A binder for this site on the Sigma 54 modulation factor had to cover a face of beta strands where aromatic and other nonpolar side chains lay among charged ones. Burying the nonpolar groups is generally favorable, but stripping water from a nearby charge is costly unless it finds a partner.

The target sequence: MQIEITGNVEITEGMVSFISHKMSKLERLHPSANYARVSVKVENDHQEVMAFIFDTSGKEVIAKAKGSDAYEATDRMVDVAARQLAKCGGKKGKGKGKVKIDFGE

The starting binder, a nanobody: QVQLVESGGGLVQPGGSLRLSCAASGFTFSNYDMNWYRQVPGQGLEWVTSITTKGNTYYADSVKGRFTVSRDNPKSTVSLQMNSLKPEDTGVYYCMALDAINLEDYHWGQGTQVTVSS

Folding the sequences together gives this model.
């Protein structure tokens, strides 16, 4: 899985390596998840990690979690993403055309 | 008001080329990743390609080497050059703008039809 990481703080090489390693688990279980955009946000007293996963099977997945640091937040976010992909990862977008409804219909 | 308008779709023979364009307004274009999706009649939406705010590009395996995405921030446009088109590339192509920091803030275009047929 190709991964692009952004944030409201400097993204260190250690964070890139950790996030990439955790996200590789998702790709192994869900090969249609080709690309992810990850955002790391530091707020006053917590950290938030979000991922938008680009899945070629026709399902958008947005996963978000909070933690006391970016590493904890990443672990929690990956767990959210895995559950979301499992709900539809084995079902390549059921009802033809119906996935489009999420786009403002 | 946010608006994304795709253009450049049409009918083309297998092996042909098309260039799609998406004109954006109503948001700070340079802060958004730009994405192309396509939908085949009777099937789900498929991610095709993305170009980030920094110009990094990513492609679905089915289009690598045939499609090229580009962006022009001063003109607030993203383009998709599609070469060596196949019948399986037929569908409605949508551009999508994703805020690179707030991934819950994203917007869809209305789509442009691409038909690859003899």
């Amino acid at each position: 899985m190709q991964i692009e990481i952004t944030g409201n703080v400097e993204i260190t090489e250690g964070m890139v390596s950790f996030i990439s390693h955790k996200m590789s688990k998702l790709e192994r279980l869900h090969p249609s998840a080709n690309y992810a955009r990850v955002s790391v946000k530091v707020e006053n007293d917590h950290q938030e990690v979000m991922a938008f996963i680009f899945d070629t099977s026709g399902k958008e997945v947005i996963a978000k979690a909070k933690g006391s640091d970016a590493y904890e937040a990443t672990d929690r976010m990956v767990d959210v993403a895995a559950r979301q992909l499992a709900k539809c990862g084995g079902k390549k977008g059921k009802g033809k055309g119906k996935v489009k409804i999420d786009f403002g219909e | 008001q946010v608006q994304l308008v795709e253009s450049g779709g049409g009918l083309v023979q297998p092996g042909g080329s098309l260039r799609l364009s998406c004109a954006a307004s109503g948001f700070t274009f340079s802060n958004y990743d730009m994405n192309w999706y396509r939908q085949v009649p009777g099937q789900g939406l498929e991610w095709v390609t993305s170009i980030t705010t920094k110009g990094n590009t990513y492609y679905a395996d089915s289009v690598k080497g045939r499609f090229t995405v580009s962006r022009d921030n001063p003109k607030s446009t993203v383009s998709l050059q599609m070469n060596s088109l196949k019948p399986e590339d037929t569908g409605v192509y949508y551009c999508m703008a994703l805020d690179a920091i707030n991934l819950e803030d994203y917007h869809w275009g209305q789509g442009t039809q691409v038909t690859v047929s003899s």

All structures and outcomes here came from computation, with nothing measured at the bench. Numbering ran sequentially along each chain, without an antibody scheme. Each round mutated the reference, meaning the best binder so far.

At the start, the binder's CDR3 loop laid L98, L103 and Y106 against target F52, while framework Y37 and W47 met target F54. Salt bridges joined binder D33 to target R37 and binder E104 to target K64.

In round 1, S50R and Y58W in CDR2 made for a worse predicted binder. The arginine reached target F52 and paired with target E60, but the tryptophan lacked the tyrosine's hydrogen bond to target E4. The binder also shifted, losing contacts with target F54 and G58, which may have outweighed the new salt bridge.

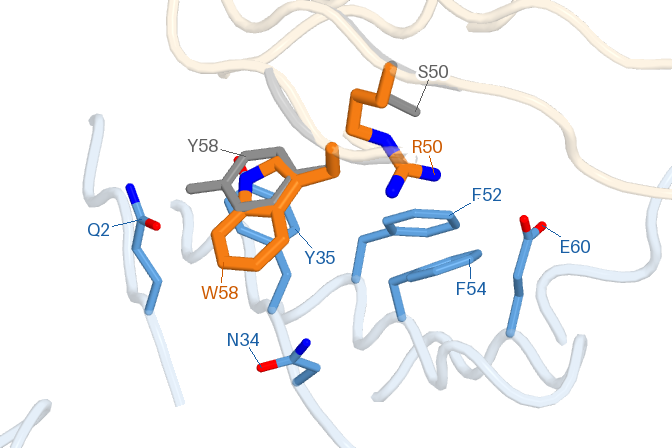
Y58W and S50R near target Y35, F52 and E60, with the old binder laid onto the new pose, old side chains in gray, new ones in orange and target residues in blue. The close-ups each come from a single predicted structure, whose polar contacts are dashed; some don't hold up in repeat predictions, and the text doesn't count them.

Taken together, N56R and M96I in round 2 appeared to disfavor binding strongly. In the reference, binder N56 in CDR2 hydrogen-bonded to target E4, and binder M96 in CDR3 rested against target F52. The variant could not be placed reliably, leaving its contacts unknown.

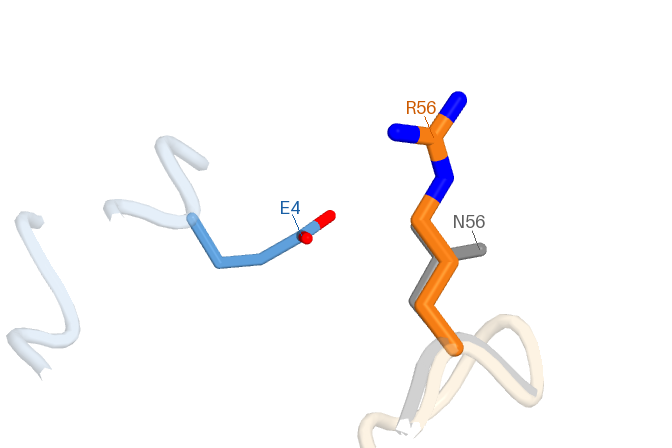
N56R beside target E4, with the variant laid onto the earlier pose.

With I101L, N102D, L103V and E104F in round 3, the predicted interaction was reinforced. In CDR3, the phenylalanine traded the salt bridge to target K64 for broad packing across target S39, K41, E48, V49, M50 and K64. The valine covered less than leucine had but gained a backbone hydrogen bond to target S39. Binder residue 101 moved its own backbone bond to target T6, and 102 stayed peripheral. The added packing plausibly helped, though no mutation was isolated. All four were carried forward.

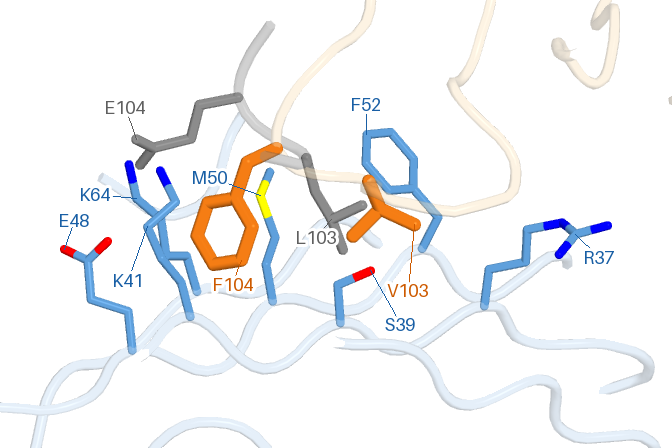
L103V and E104F among target S39, M50, F52 and K64.

The L101I, F104D and Y106R variant of round 4 was predicted to bind about as well as the reference, which stayed. The aspartate replaced the ring's packing with a salt bridge to target K64, and the arginine kept only target F52 among the tyrosine's partners. The isoleucine switched its backbone bond from target T6 to S39. Polar gains may have balanced the lost packing.

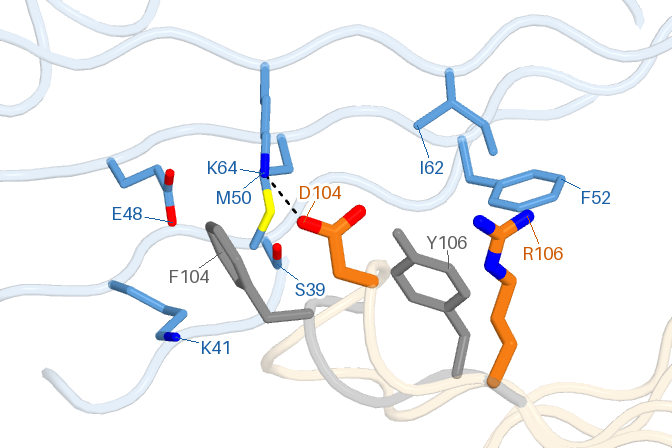
F104D and Y106R near target M50, F52 and K64.

Round 5 brought N35V, T52G and Y59W, and predicted affinity worsened sharply. The valine in CDR1 still met target F54, and the tryptophan in CDR2 gained a backbone hydrogen bond to target N34. Glycine, however, gave up the threonine's packing against target Y35, and binder D33 ended up near target E4. Lost packing and repulsion between those acids may both have contributed.

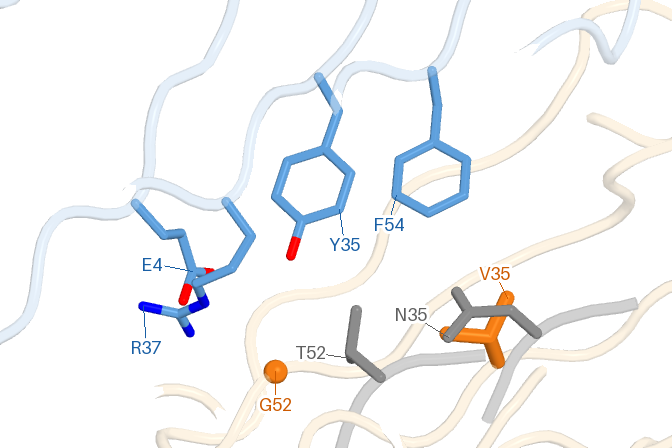
N35V and T52G with target E4, Y35, R37 and F54.

The thing to know about D33E, L98H, F104I and Y106T, in round 6, was that they greatly weakened the modelled interaction. No dependable pose emerged. The mutations altered the salt-bridge partner of target R37 and much of the CDR3 surface covering target M50 and F52, so poorer nonpolar cover was one possible cause.

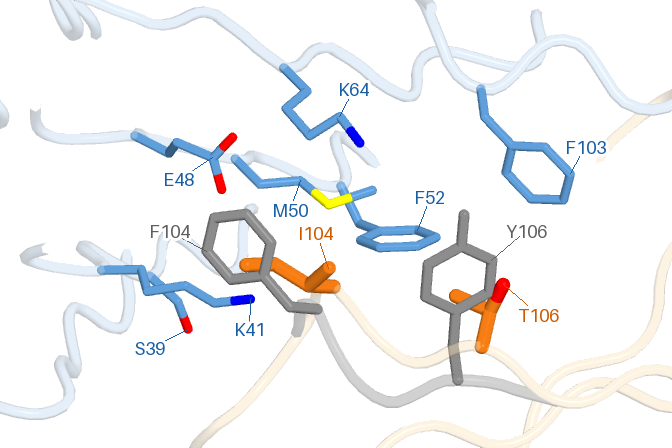
F104I and Y106T laid onto the earlier pose, near target M50, F52 and K64.

In round 7, S50A, T52Y and V103M made for a far worse predicted binder. Previously, binder S50 had grazed target F54, binder T52 had leaned on target Y35, and binder V103 had sat among target R37, S39, M50 and F52. Larger side chains might have crowded the interface, but the variant's placement was too uncertain to tell.

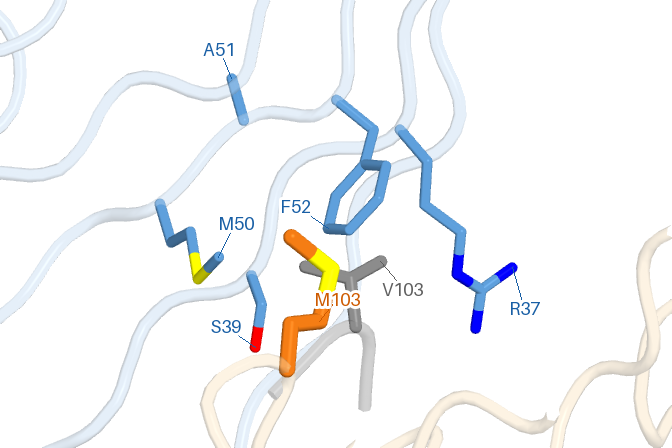
V103M among target R37, S39, M50 and F52.

As a group, S50T, Y58R, V103E and F104G in round 8 appeared to disfavor binding heavily, and gave no trustworthy complex. They removed the rings that had rested on target Y35 and M50 and put an acid where valine had met target F52. Burying that charge would probably have been costly.

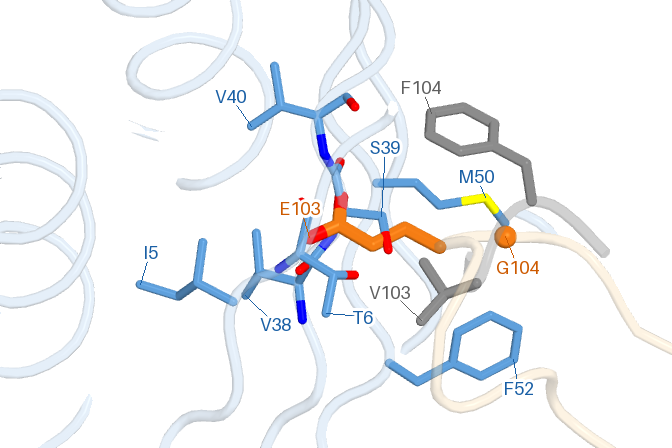
F104G and V103E laid onto the earlier pose, near target S39, M50 and F52.

Owing to D33L, L101F and Y106W in round 9, the predicted interaction was severely undermined. Leucine could not keep the aspartate's salt bridge to target R37, and bulkier residues replaced those beside target T6 and F52. Without a reliable pose, these possible causes could not be separated.

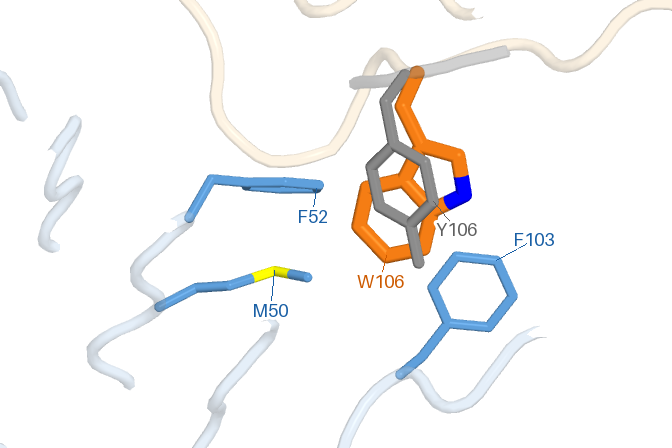
Y106W laid onto the earlier pose, beside target M50, F52 and F103.

The Y58K, V103N, F104S and Y106H variant of round 10 was expected to bind far less avidly than the reference. Side chains that had covered target Y35, M50 and F52 all became more polar. The new arrangement was unresolved, but such groups would presumably gain less from leaving water.

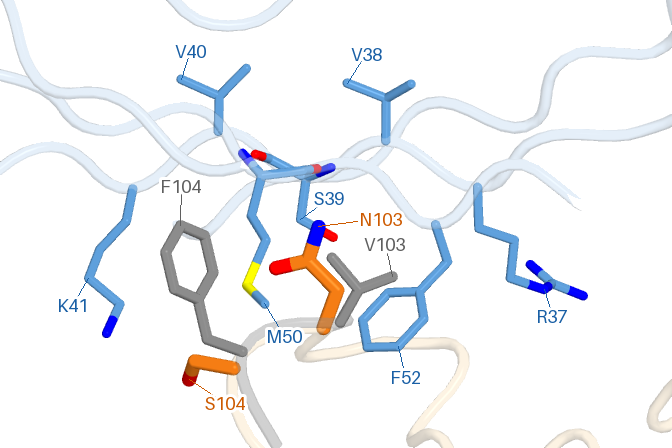
V103N and F104S laid onto the earlier pose, near target S39, M50 and F52.

Round 11 introduced A100S and L101I in CDR3, and computed affinity fell steeply. Both positions kept their backbone hydrogen bonds, to target R37 and T6 respectively, and the isoleucine added one to target S39. The contacts did not explain the loss.

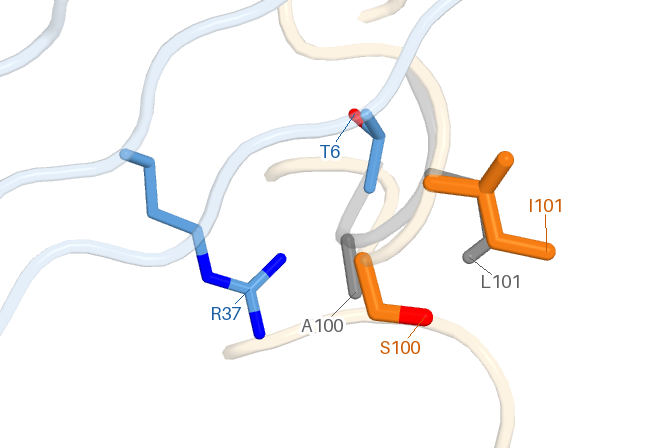
L101I and A100S beside target T6 and R37.

What mattered about V103L and Y106R, in round 12, was that they strengthened the predicted interaction. Leucine gave up the valine's backbone bond to target S39 but extended its packing to target V38 and A51. The arginine kept target F52 while losing target M50 and F103, and in the shifted pose binder N56 bonded to target E4 again. Leucine's longer reach was a plausible contributor, and both mutations entered the reference.

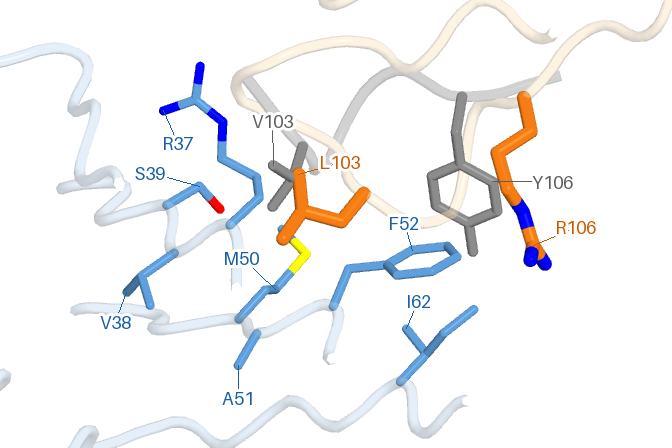
V103L and Y106R among target V38, M50, A51 and F52.

In round 13, T52S, T53W, Y58F and L103I made for a much worse predicted binder. In CDR2, the serine gained a hydrogen bond to target E4, the phenylalanine lost one, and the tryptophan reached target T6. The isoleucine picked up target I62 but let go of target R37, V38 and S39, suggesting that branching near the backbone fitted this spot less well.

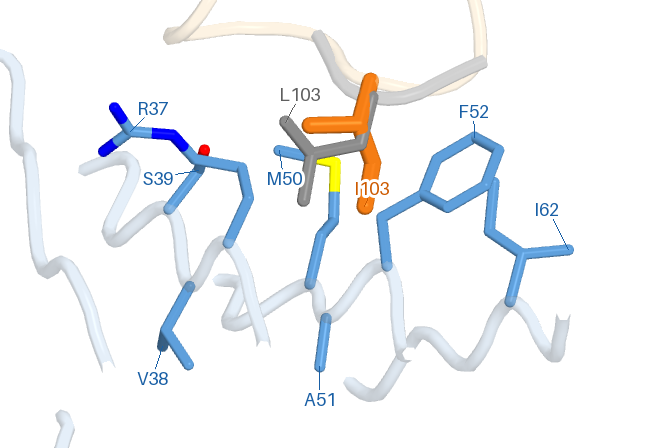
L103I with target R37, V38, S39, F52 and I62.

Taken as a pair, T52N and L103F in round 14 appeared to disfavor binding in the model. Phenylalanine touched the same target residues as leucine had. The asparagine hydrogen-bonded to target E4 while binder N56 stopped doing so, and binder L101 left target N8. These small exchanges offered no clear explanation.

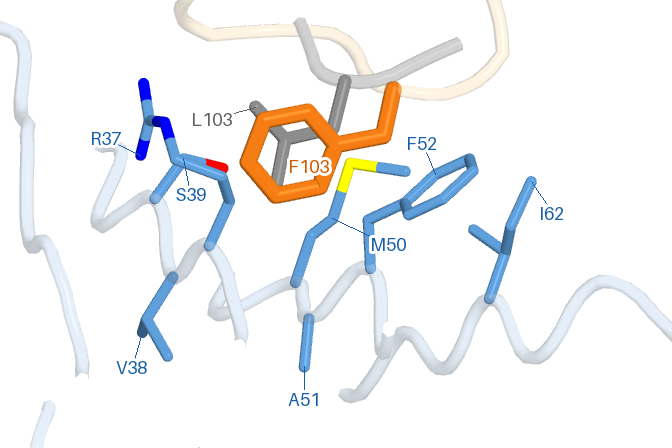
L103F among target R37, S39, M50 and F52.

With Y58F and L101I in round 15, the predicted interaction was essentially undisturbed, and the reference stood. Phenylalanine kept the tyrosine's packing against target Q2 and Y35 without bonding to target E4, which suggested that the hydroxyl was dispensable. The isoleucine exchanged target T6 and N8 for K41 and retained the backbone bond to target S39.

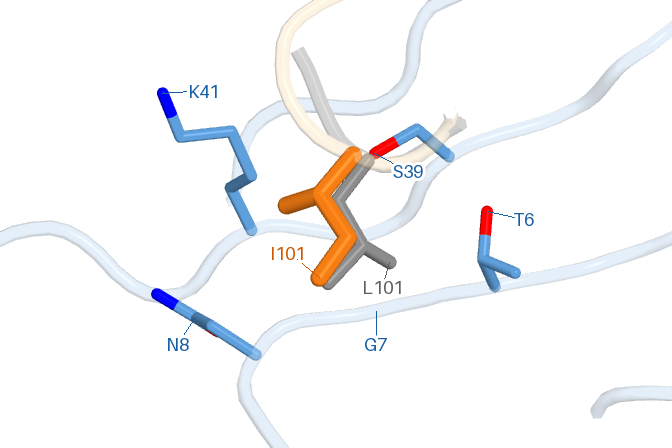
L101I near target G7, S39 and K41, with the old binder laid onto the new pose.

The S50P, F104D and D105N variant of round 16 was predicted to bind more avidly than the reference. Proline met target F54, whereas serine had met target Y35, and binder W47 gained packing against target F52 and I53. The new aspartate stayed against target M50 and formed a salt bridge with target K64, despite lying near target E48. Binder residue 105 had no steady partner before or after. Either the packing or the charge pairing could have helped, and all three mutations were kept.

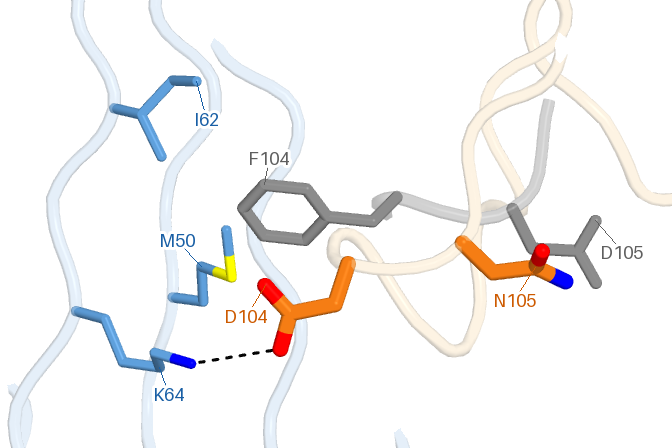
F104D and D105N with target M50, I62 and K64.

That design was the best overall, predicted to bind far better than the start and modelled with a confident interface. Its net mutations were S50P, I101L, N102D, E104D, D105N and Y106R.

Its sequence: QVQLVESGGGLVQPGGSLRLSCAASGFTFSNYDMNWYRQVPGQGLEWVTPITTKGNTYYADSVKGRFTVSRDNPKSTVSLQMNSLKPEDTGVYYCMALDALDLDNRHWGQGTQVTVSS

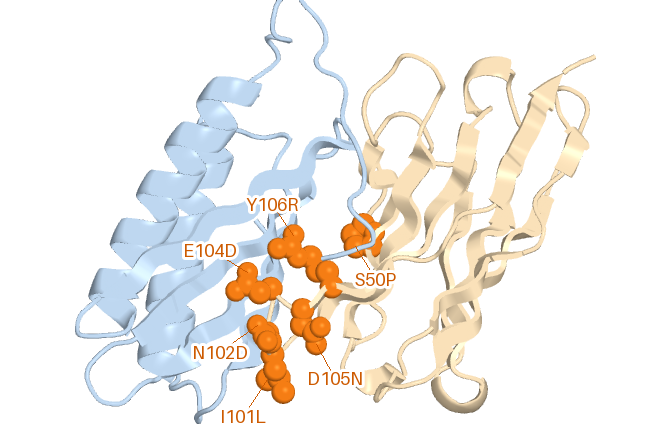
The final complex, with the target in pale blue, the binder in pale orange and side chains that differ from the start as orange spheres.

For this target, the predictions favored a nonpolar center with polar partners around it. Binder W47, P50, M96 and L98 covered the patch formed by target F52 and F54, and an aromatic ring at binder position 58 lay against target Y35. Leucine suited binder position 103, between target R37 and M50, and valine was workable. Binder position 104 accepted either a broadly packing phenylalanine or an aspartate paired with target K64, while 106 accepted tyrosine or arginine against target F52. Around these, binder D33 and D102 paired with target R37 and K41 respectively, and binder T52 and N56 hydrogen-bonded to target E4.

The predictions disfavored binders that replaced D33, T52 or N56, put a positive charge at 58, or placed polar residues, methionine, isoleucine or phenylalanine at 103. Because every round combined mutations, these preferences remained inferences about individual positions.